Nanobody replacements against an archaeal farnesyl diphosphate synthase

A tryptophan sits between a hydrophobic helical patch and a spread of acidic side chains at this site on the (2Z,6E)-farnesyl diphosphate synthase of Euryarchaeota. All structures and outcomes here were computed, and none was measured.

Target sequence: MIYRFYEKILLRDLRTLPEHVCFMITEQDMLDAPGNLALAAQWCRDLGIKSATFHISTADPARLERCLPRIREVASIARLTLHYRDEKEVSGEGMDVTVAIGKSGREEIAGCVRRMAEDGVDPESVDEDLLESYLTFKYEPDLVIKTGGDHLTDFLIWQSVYSELFFLDVNWALLRKVDFLRALRDFQSRARRFGK

Starting nanobody: QVQLQESGGGLVQAGSSLRLACAATGSTRIASLMGWYRQAPGKQRGMVAIIFLFGVAIYADSVKGRFTISRDNAKNTVYLQMNSLKPEDTATYYCHASFRSRVRGRRKSSKYWGQGTQVTVSS

Predicted structure:
């Protein structure tokens, strides 16, 4: 009851939302609260956020195979793109939701370089623009919501090249809608203070 | 303003090693790409090696296996370890850095060059 009252106040005050939100969570977060991914996707959809990405860090994607059915439930409310190992599946309709399991910024860039070599690209012609044309994940988040942990460093380094990204920390297992709405309020407050 | 400061060039005998360094100052941002290019007299400037933010590197065929590029993101510095140097490696070596940003949904790329450091390899 009290949380729903606070939710109404927060919702009333939200005027500027991110268009693209990235959630950076761990294998353990997903195992501890497998239903929270679909809930967070639903919160993003209900608010009119254009797209959401869930990046799940793991040393061994096979450990999350038992979570795939819960991830696939997102297709009932959104257009789900799921990257698991070397496979990509697309299902459902509506808001764009991407789930990437076990991908890192280093592995993504190494894969791009490999594909360029397979295509016969001259190494001396490679620059950032050509590299970006080979990226599997062409998302540009406005807001990154992350859980703590050292394993996020490689992905955060990639994101730090974009000066307008906002990073907010959450406890994934305890995440409630009110906590997400507070994160969006904080995003809004920072954006207004730095000129929209 | 971003400035690139090269160091480590010089005159060496064939078969020797040199280590070039280049620090990017004047920015708190980490360069998305850093690299080394070289230009010999009468030649066009050519890529020697580039390295992306996550340490993935690309080398020109002429230096592959002999040169190693690395970067220290905390210092915003790129290094070129040049082993088994040959007279044909004689050139001015230029540091390059690229910074990408997104401003109100538009991507921008800012590219910077160092003043160059001479590497001369004698037989």
């Amino acid at each position: 009851m009290i949380y729903r009252f606070y939710e109404k106040i927060l919702l009333r005050d939200l005027r500027t939302l991110p268009e693209h939100v990235c959630f950076m969570i761990t294998e353990q977060d997903m195992l501890d609260a497998p239903g929270n991914l679909a809930l967070a996707a639903q919160w993003c959809r209900d608010l009119g956020i254009k797209s959401a990405t869930f990046h799940i860090s793991t040393a061994d994607p096979a450990r999350l195979e038992r979570c795939l059915p819960r991830i696939r439930e997102v297709a009932s409310i959104a257009r789900l793109t799921l990257h698991y190992r070397d496979e990509k599946e697309v299902s459902g309709e509506g808001m764009d939701v991407t789930v990437a399991i076990g991908k890192s910024g280093r592995e993504e860039i190494a894969g791009c370089v490999r594909r360029m070599a397979e295509d016969g690209v001259d190494p001396e012609s490679v620059d950032e623009d050509l590299l970006e044309s080979y990226l599997t994940f062409k998302y540009e988040p406005d807001l990154v919501i992350k859980t703590g942990g050292d394993h996020l460093t490689d992905f955060l380094i990639w994101q730090s090249v974009y000066s307008e990204l906002f990073f907010l920390d959450v406890n994934w297992a305890l995440l409630r809608k009110v906590d997400f709405l507070r994160a969006l309020r904080d995003f809004q407050s920072r954006a207004r203070r730095f000129g929209k | 303003q971003v400035q690139l400061q090269e160091s480590g060039g010089g005159l060496v005998q064939a078969g020797s090693s040199l280590r070039l360094a280049c620090a990017a100052t004047g920015s708190t941002r980490i360069a998305s790409l850093m690299g080394w290019y070289r230009q010999a007299p009468g030649k066009q400037r050519g890529m020697v090696a580039i390295i992306f933010l996550f340490g993935v590197a690309i080398y020109a065929d002429s230096v592959k296996g002999r040169f190693t590029i690395s970067r220290d993101n905390a210092k915003n510095t790129v290094y070129l370890q040049m082993n088994s140097l040959k007279p044909e490696d004689t050139a001015t070596y230029y540091c390059h850095a690229s910074f990408r940003s997104r401003v109100r949904g538009r991507r921008k790329s800012s590219k910077y060059w160092g003043q160059g450091t001479q590497v001369t390899v004698s037989s």

Numbering runs sequentially along each chain, without an antibody scheme. Binder residues are spelled out (serine 32), while target residues take three-letter names (Trp158). Each mutant was compared with the parent, the best design at that point.

The first mutant combined isoleucine 58 to valine in CDR2 with arginine 106 to glutamate and arginine 107 to lysine in CDR3. Isoleucine 58 had rested on the target's Val113, Pro123 and Val126, arginine 106 had no lasting partner, and arginine 107 paired with Glu132 and Glu140. Introducing these replacements increased predicted affinity, and the mutant became the parent. Valine and lysine kept the old contacts, and phenylalanine 52 gained Asp127, but nothing clearly explained the improvement.

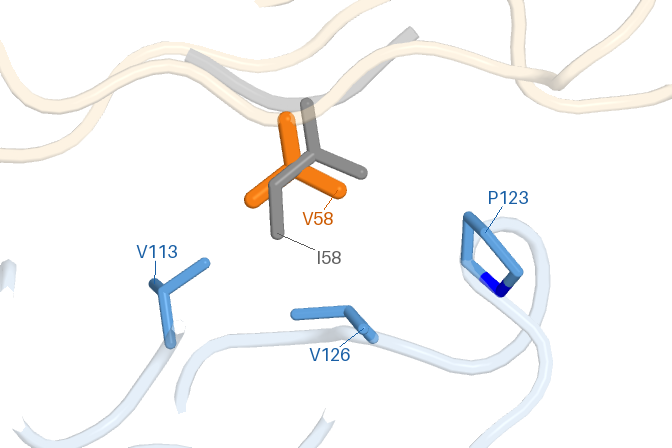
Isoleucine 58 to valine beside Val113, Pro123 and Val126, with the old side chain gray, the new one orange and target residues blue. Throughout, dashed lines are the polar contacts of just the one model drawn; only those that persist from model to model count as bonds in the text.

Next came phenylalanine 52 to arginine, phenylalanine 54 to isoleucine and tyrosine 59 to glutamate, all in CDR2. The first ring had touched Ile109, Val126, Asp127 and Leu131, and the second Gly105, Arg106, Ile109, Ile157 and Trp158, while the tyrosine grazed Pro123. The modelled variant was seemingly a far weaker binder. It had no reliable pose, perhaps because arginine brought a charge into a hydrophobic patch.

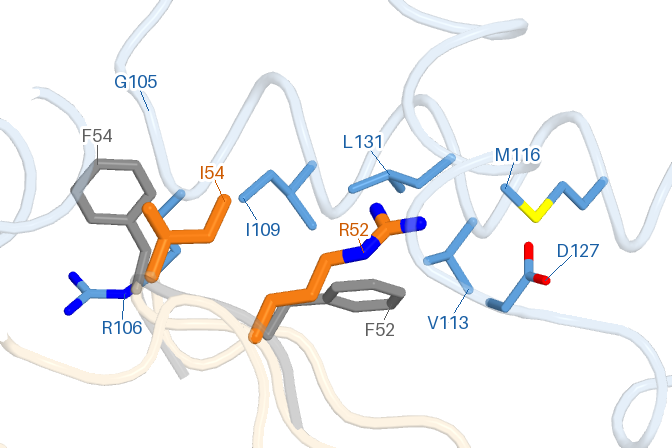
Phenylalanine 52 to arginine and phenylalanine 54 to isoleucine, overlaid on the parent's pose near Arg106, Ile109 and Leu131.

Another mutant carried leucine 33 to methionine in CDR1, phenylalanine 52 to tyrosine and arginine 100 to lysine in CDR3. The leucine had lain against Glu128, the phenylalanine against the hydrophobic patch, and the arginine had formed salt bridges with Asp129 and Glu132. This binder likely ranked far below the parent. Its placement was uncertain, leaving the cause unresolved.

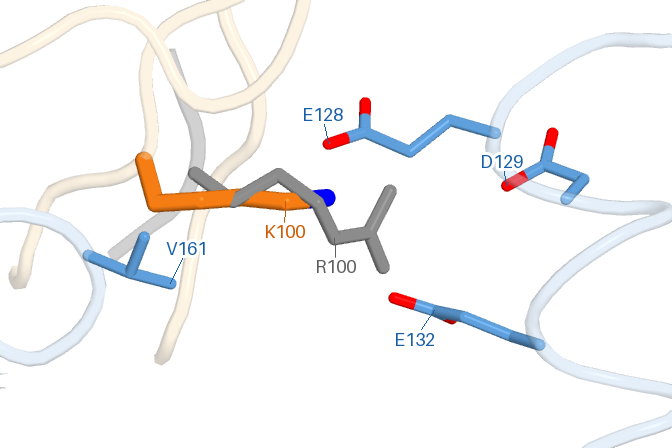
Arginine 100 to lysine, overlaid on the parent's pose beside Glu128, Asp129 and Glu132.

Arginine 100 to lysine was also combined with arginine 29 to lysine and valine 56 to tyrosine. Arginine 29 in CDR1 had only brushed Val161, whereas valine 56 in CDR2 sat against Ile109, Ala110 and Val113. The result was a steep decline in predicted binding. No convincing pose emerged. Tyrosine may have crowded the helix, or lysine 100 may have been a poor substitute despite its charge.

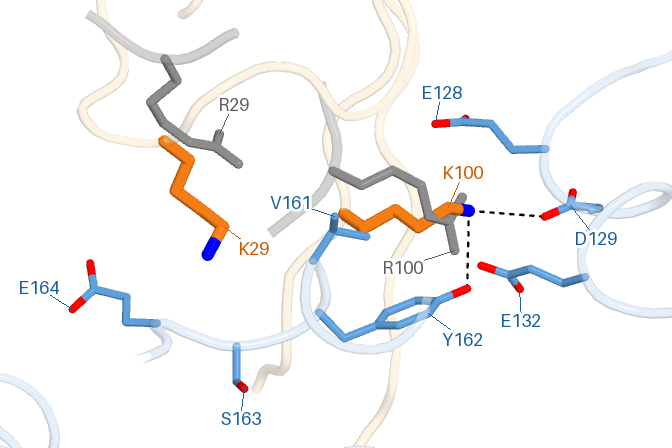
Arginine 100 to lysine and arginine 29 to lysine, with Asp129, Glu132 and Val161.

Leucine 33 to isoleucine and phenylalanine 52 to tyrosine were tested with arginine 102 to histidine, at a CDR3 position that had engaged Glu140 and Asp142. Modelled association seemed to hold, and the parent was retained. Isoleucine touched Asp127 and Glu128, and tyrosine met Ile109, Val113 and Val126. Histidine lost the salt bridge but reached Tyr162, Ser163 and the Glu164 backbone. Isoleucine 50 and valine 58 lost hydrophobic contacts, so gains and losses may have cancelled.

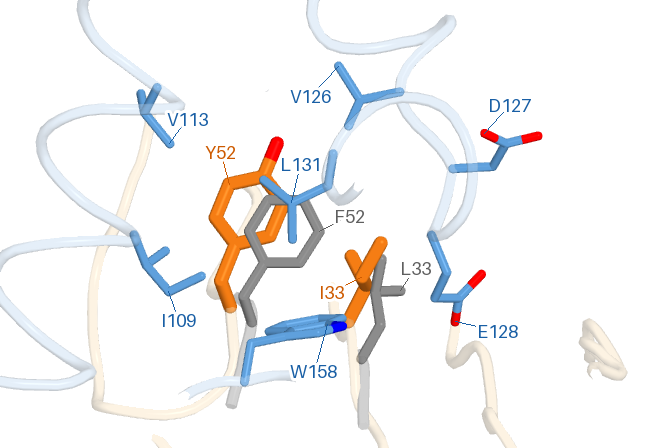
Phenylalanine 52 to tyrosine and leucine 33 to isoleucine, near Ile109, Val126 and Glu128.

The next mutant joined serine 32 to aspartate, leucine 33 to isoleucine and phenylalanine 54 to valine. The CDR1 serine had hydrogen-bonded to Glu128, the leucine lay against that residue, and the ring reached from Arg106 to Trp158. These replacements raised predicted affinity and were carried forward. The pose shifted, bringing aspartate 32, isoleucine 33 and arginine 100 onto Trp158, while valine 54 kept the backbone hydrogen bond to Arg106. Arginine 100 lost Asp129, and arginine 104 gained a salt bridge with Glu140. The smaller valine plausibly let other residues gather around the tryptophan, though no replacement was isolated.

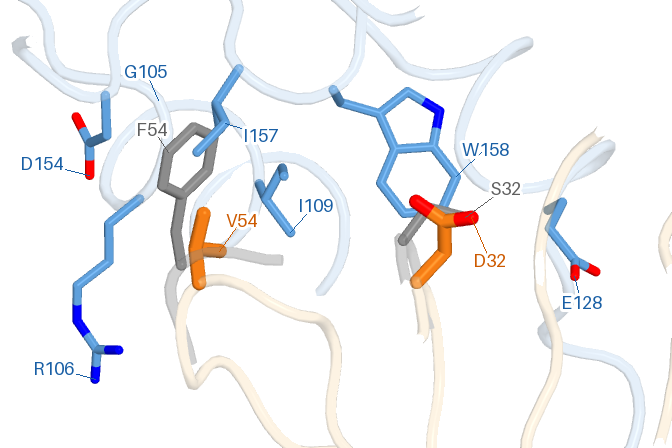
Phenylalanine 54 to valine and serine 32 to aspartate, with Arg106, Ile109, Glu128 and Trp158.

Serine 101 to asparagine was tested alone, at a CDR3 position that skimmed Val161 and Tyr162. The modelled variant was seemingly a stronger binder and became the parent. Asparagine was just as peripheral, and serine 109 lost a hydrogen bond to Glu128, so the contacts did not explain the gain.

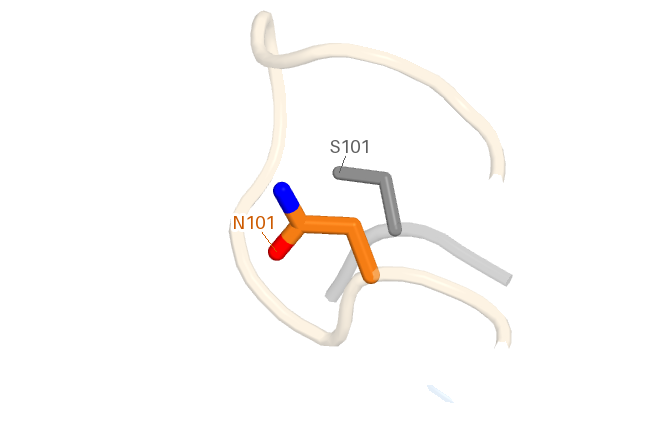
Serine 101 to asparagine, with no target residue close enough to draw.

Aspartate 32 to glutamate, phenylalanine 52 to tyrosine and valine 56 to alanine followed. The first two positions had touched Trp158, and the valine lay along Arg106, Ile109, Ala110 and Val113. This binder likely ranked far below the parent. It lacked a dependable pose. Alanine may have left the helix poorly covered, and tyrosine, tolerated earlier, may have suited the shifted pose less well.

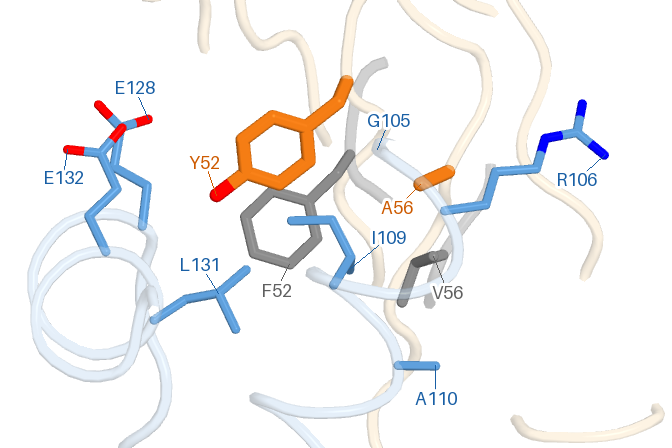
Phenylalanine 52 to tyrosine and valine 56 to alanine, near Ile109, Ala110 and Leu131.

Another mutant combined isoleucine 33 to leucine, leucine 53 to isoleucine and valine 58 to asparagine. Positions 33 and 53 had both touched Trp158, and the valine covered Val113, Pro123 and Val126. Predicted binding declined sharply. Both Trp158 contacts disappeared, and asparagine hydrogen-bonded to the Pro123 backbone but left Val113. The polar bond probably could not repay the lost packing.

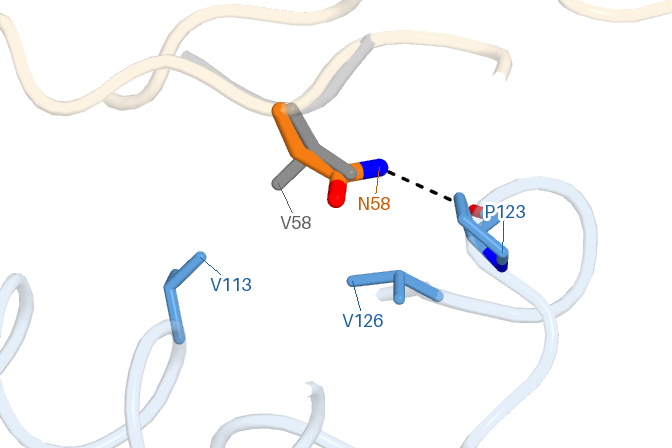
Valine 58 to asparagine beside Val113, Pro123 and Val126.

Glycine 55 to aspartate, arginine 102 to glycine and serine 109 to leucine altered residues that only grazed Arg106, the Val161–Tyr162 pair and Glu128, respectively. Modelled association seemed to deteriorate greatly. No trustworthy pose remained. Such light contacts explained little, though exchanging glycines could have disturbed the loops.

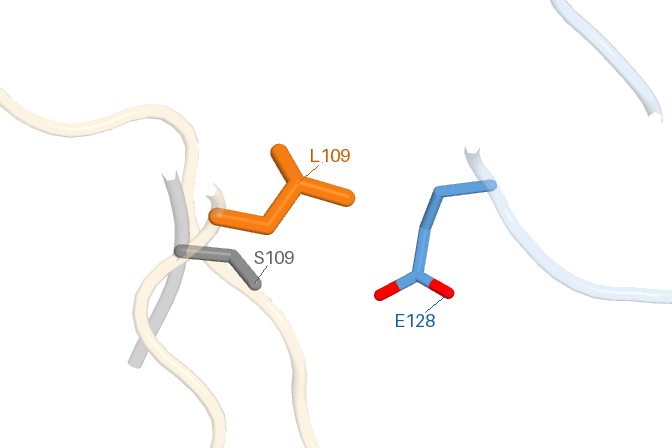
Serine 109 to leucine beside Glu128.

Isoleucine 33 to leucine recurred with asparagine 101 to arginine and arginine 104 to glycine. The isoleucine had touched Glu128 and Trp158, the asparagine was peripheral, and arginine 104 paired with Glu140 and Asp142. These replacements decreased predicted affinity. Leucine touched only Asp127, arginine 101 brushed Tyr162, and glycine had no steady partner. The missing salt bridges and tryptophan contact were plausible causes.

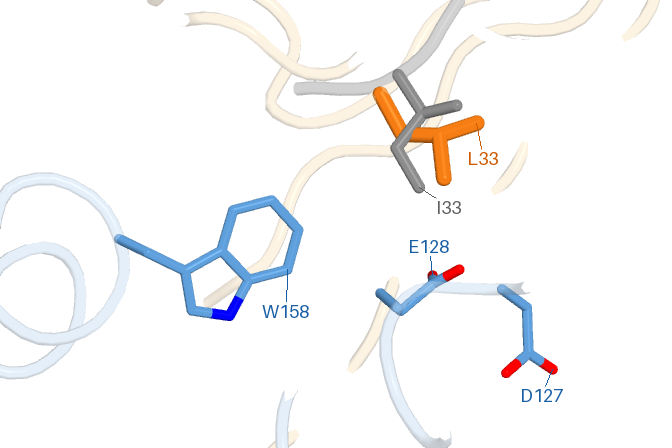
Isoleucine 33 to leucine, with Asp127, Glu128 and Trp158.

Arginine 100 to leucine was made alone. The arginine had lain against Glu128, Trp158 and Val161 and hydrogen-bonded to the Trp158 backbone. The modelled variant was seemingly a much weaker binder. It could not be placed with confidence, suggesting that hydrophobic bulk could not replace arginine's reach, charge and hydrogen bonding.

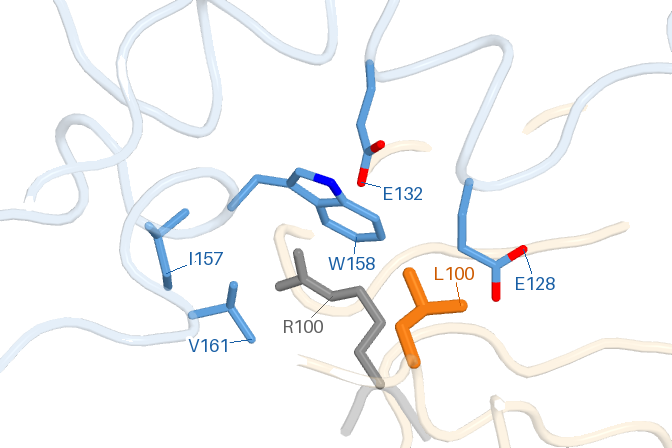
Arginine 100 to leucine, overlaid on the parent's pose near Glu128, Trp158 and Val161.

Leucine 53 to phenylalanine accompanied serine 98 to histidine and lysine 108 to arginine. The leucine had touched Ile157 and Trp158, the serine bonded to Glu128, and the lysine paired with Asp129 and Glu132. This binder likely ranked far below the parent. Phenylalanine and histidine kept their partners, but arginine 108 merely brushed Tyr162, and lysine 111 lost Glu128. The broken salt bridges may have accounted for the drop.

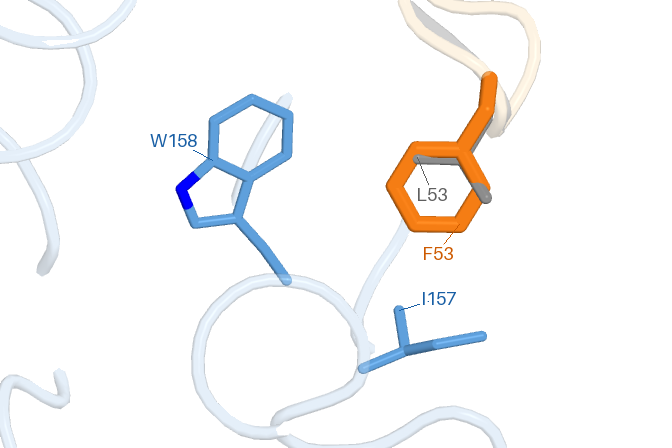
Leucine 53 to phenylalanine beside Ile157 and Trp158.

Leucine 53 to phenylalanine was also tried with arginine 100 to isoleucine and serine 109 to tyrosine, changing two neighbours of Trp158 and a marginal contact with Glu128. The outcome was a large decline in predicted binding. The pose was unresolved, consistent with a need for arginine 100.

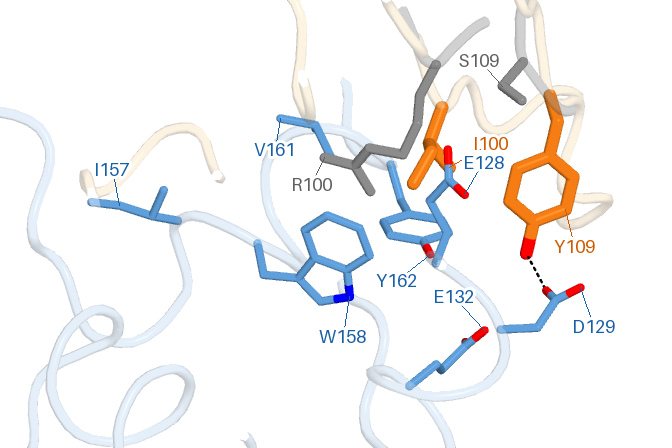
Arginine 100 to isoleucine and serine 109 to tyrosine, near Glu128, Glu132 and Trp158.

Valine 54 to tyrosine, valine 56 to histidine and valine 58 to phenylalanine changed the CDR2 face covering Arg106, Ile109, Val113 and Val126. Modelled association seemed to deteriorate severely. No credible pose was found, possibly because the rings overfilled a closely fitted surface.

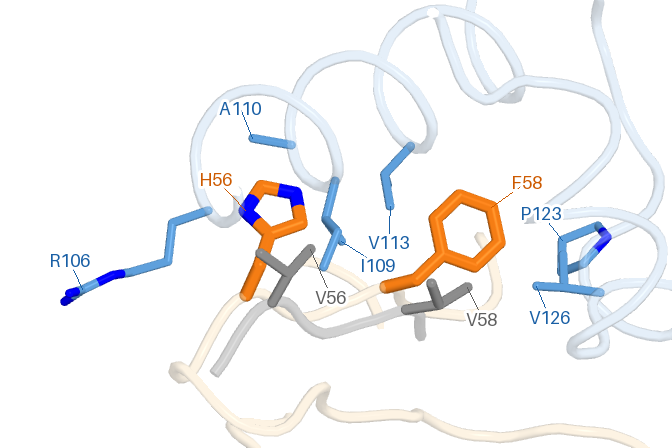
Valine 56 to histidine and valine 58 to phenylalanine, near Ile109, Val113 and Val126.

The best design was the asparagine 101 mutant, which also carried aspartate 32, isoleucine 33, valine 54, valine 58, glutamate 106 and lysine 107. It was predicted to bind far better than the starting nanobody, with a confidently modelled interface.

Final nanobody: QVQLQESGGGLVQAGSSLRLACAATGSTRIADIMGWYRQAPGKQRGMVAIIFLVGVAVYADSVKGRFTISRDNAKNTVYLQMNSLKPEDTATYYCHASFRNRVRGEKKSSKYWGQGTQVTVSS

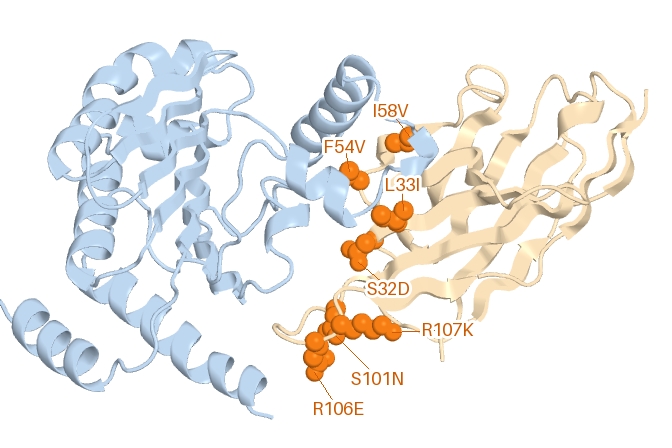
The final complex, with the target pale blue, the binder pale orange and side chains that differ from the start as orange spheres.

The predictions favored compact hydrophobic residues at binder positions 54, 56 and 58, covering the target's Ile109, Val113 and Val126. They favored surrounding Trp158 with aspartate 32, isoleucine 33, phenylalanine 52, leucine 53 and arginine 100, the last having the most direct support. The acidic surface suited basic CDR3 residues: arginine 104 for Glu140 and Asp142, lysine 108 for Asp129 and Glu132, and lysine 111 for Glu128. The models argued against replacing arginine 100. More tentatively, since these replacements came in combinations, they disfavored rings at 56 and 58, a charge at 52, a polar residue at 58 and loss of the CDR3 salt bridges.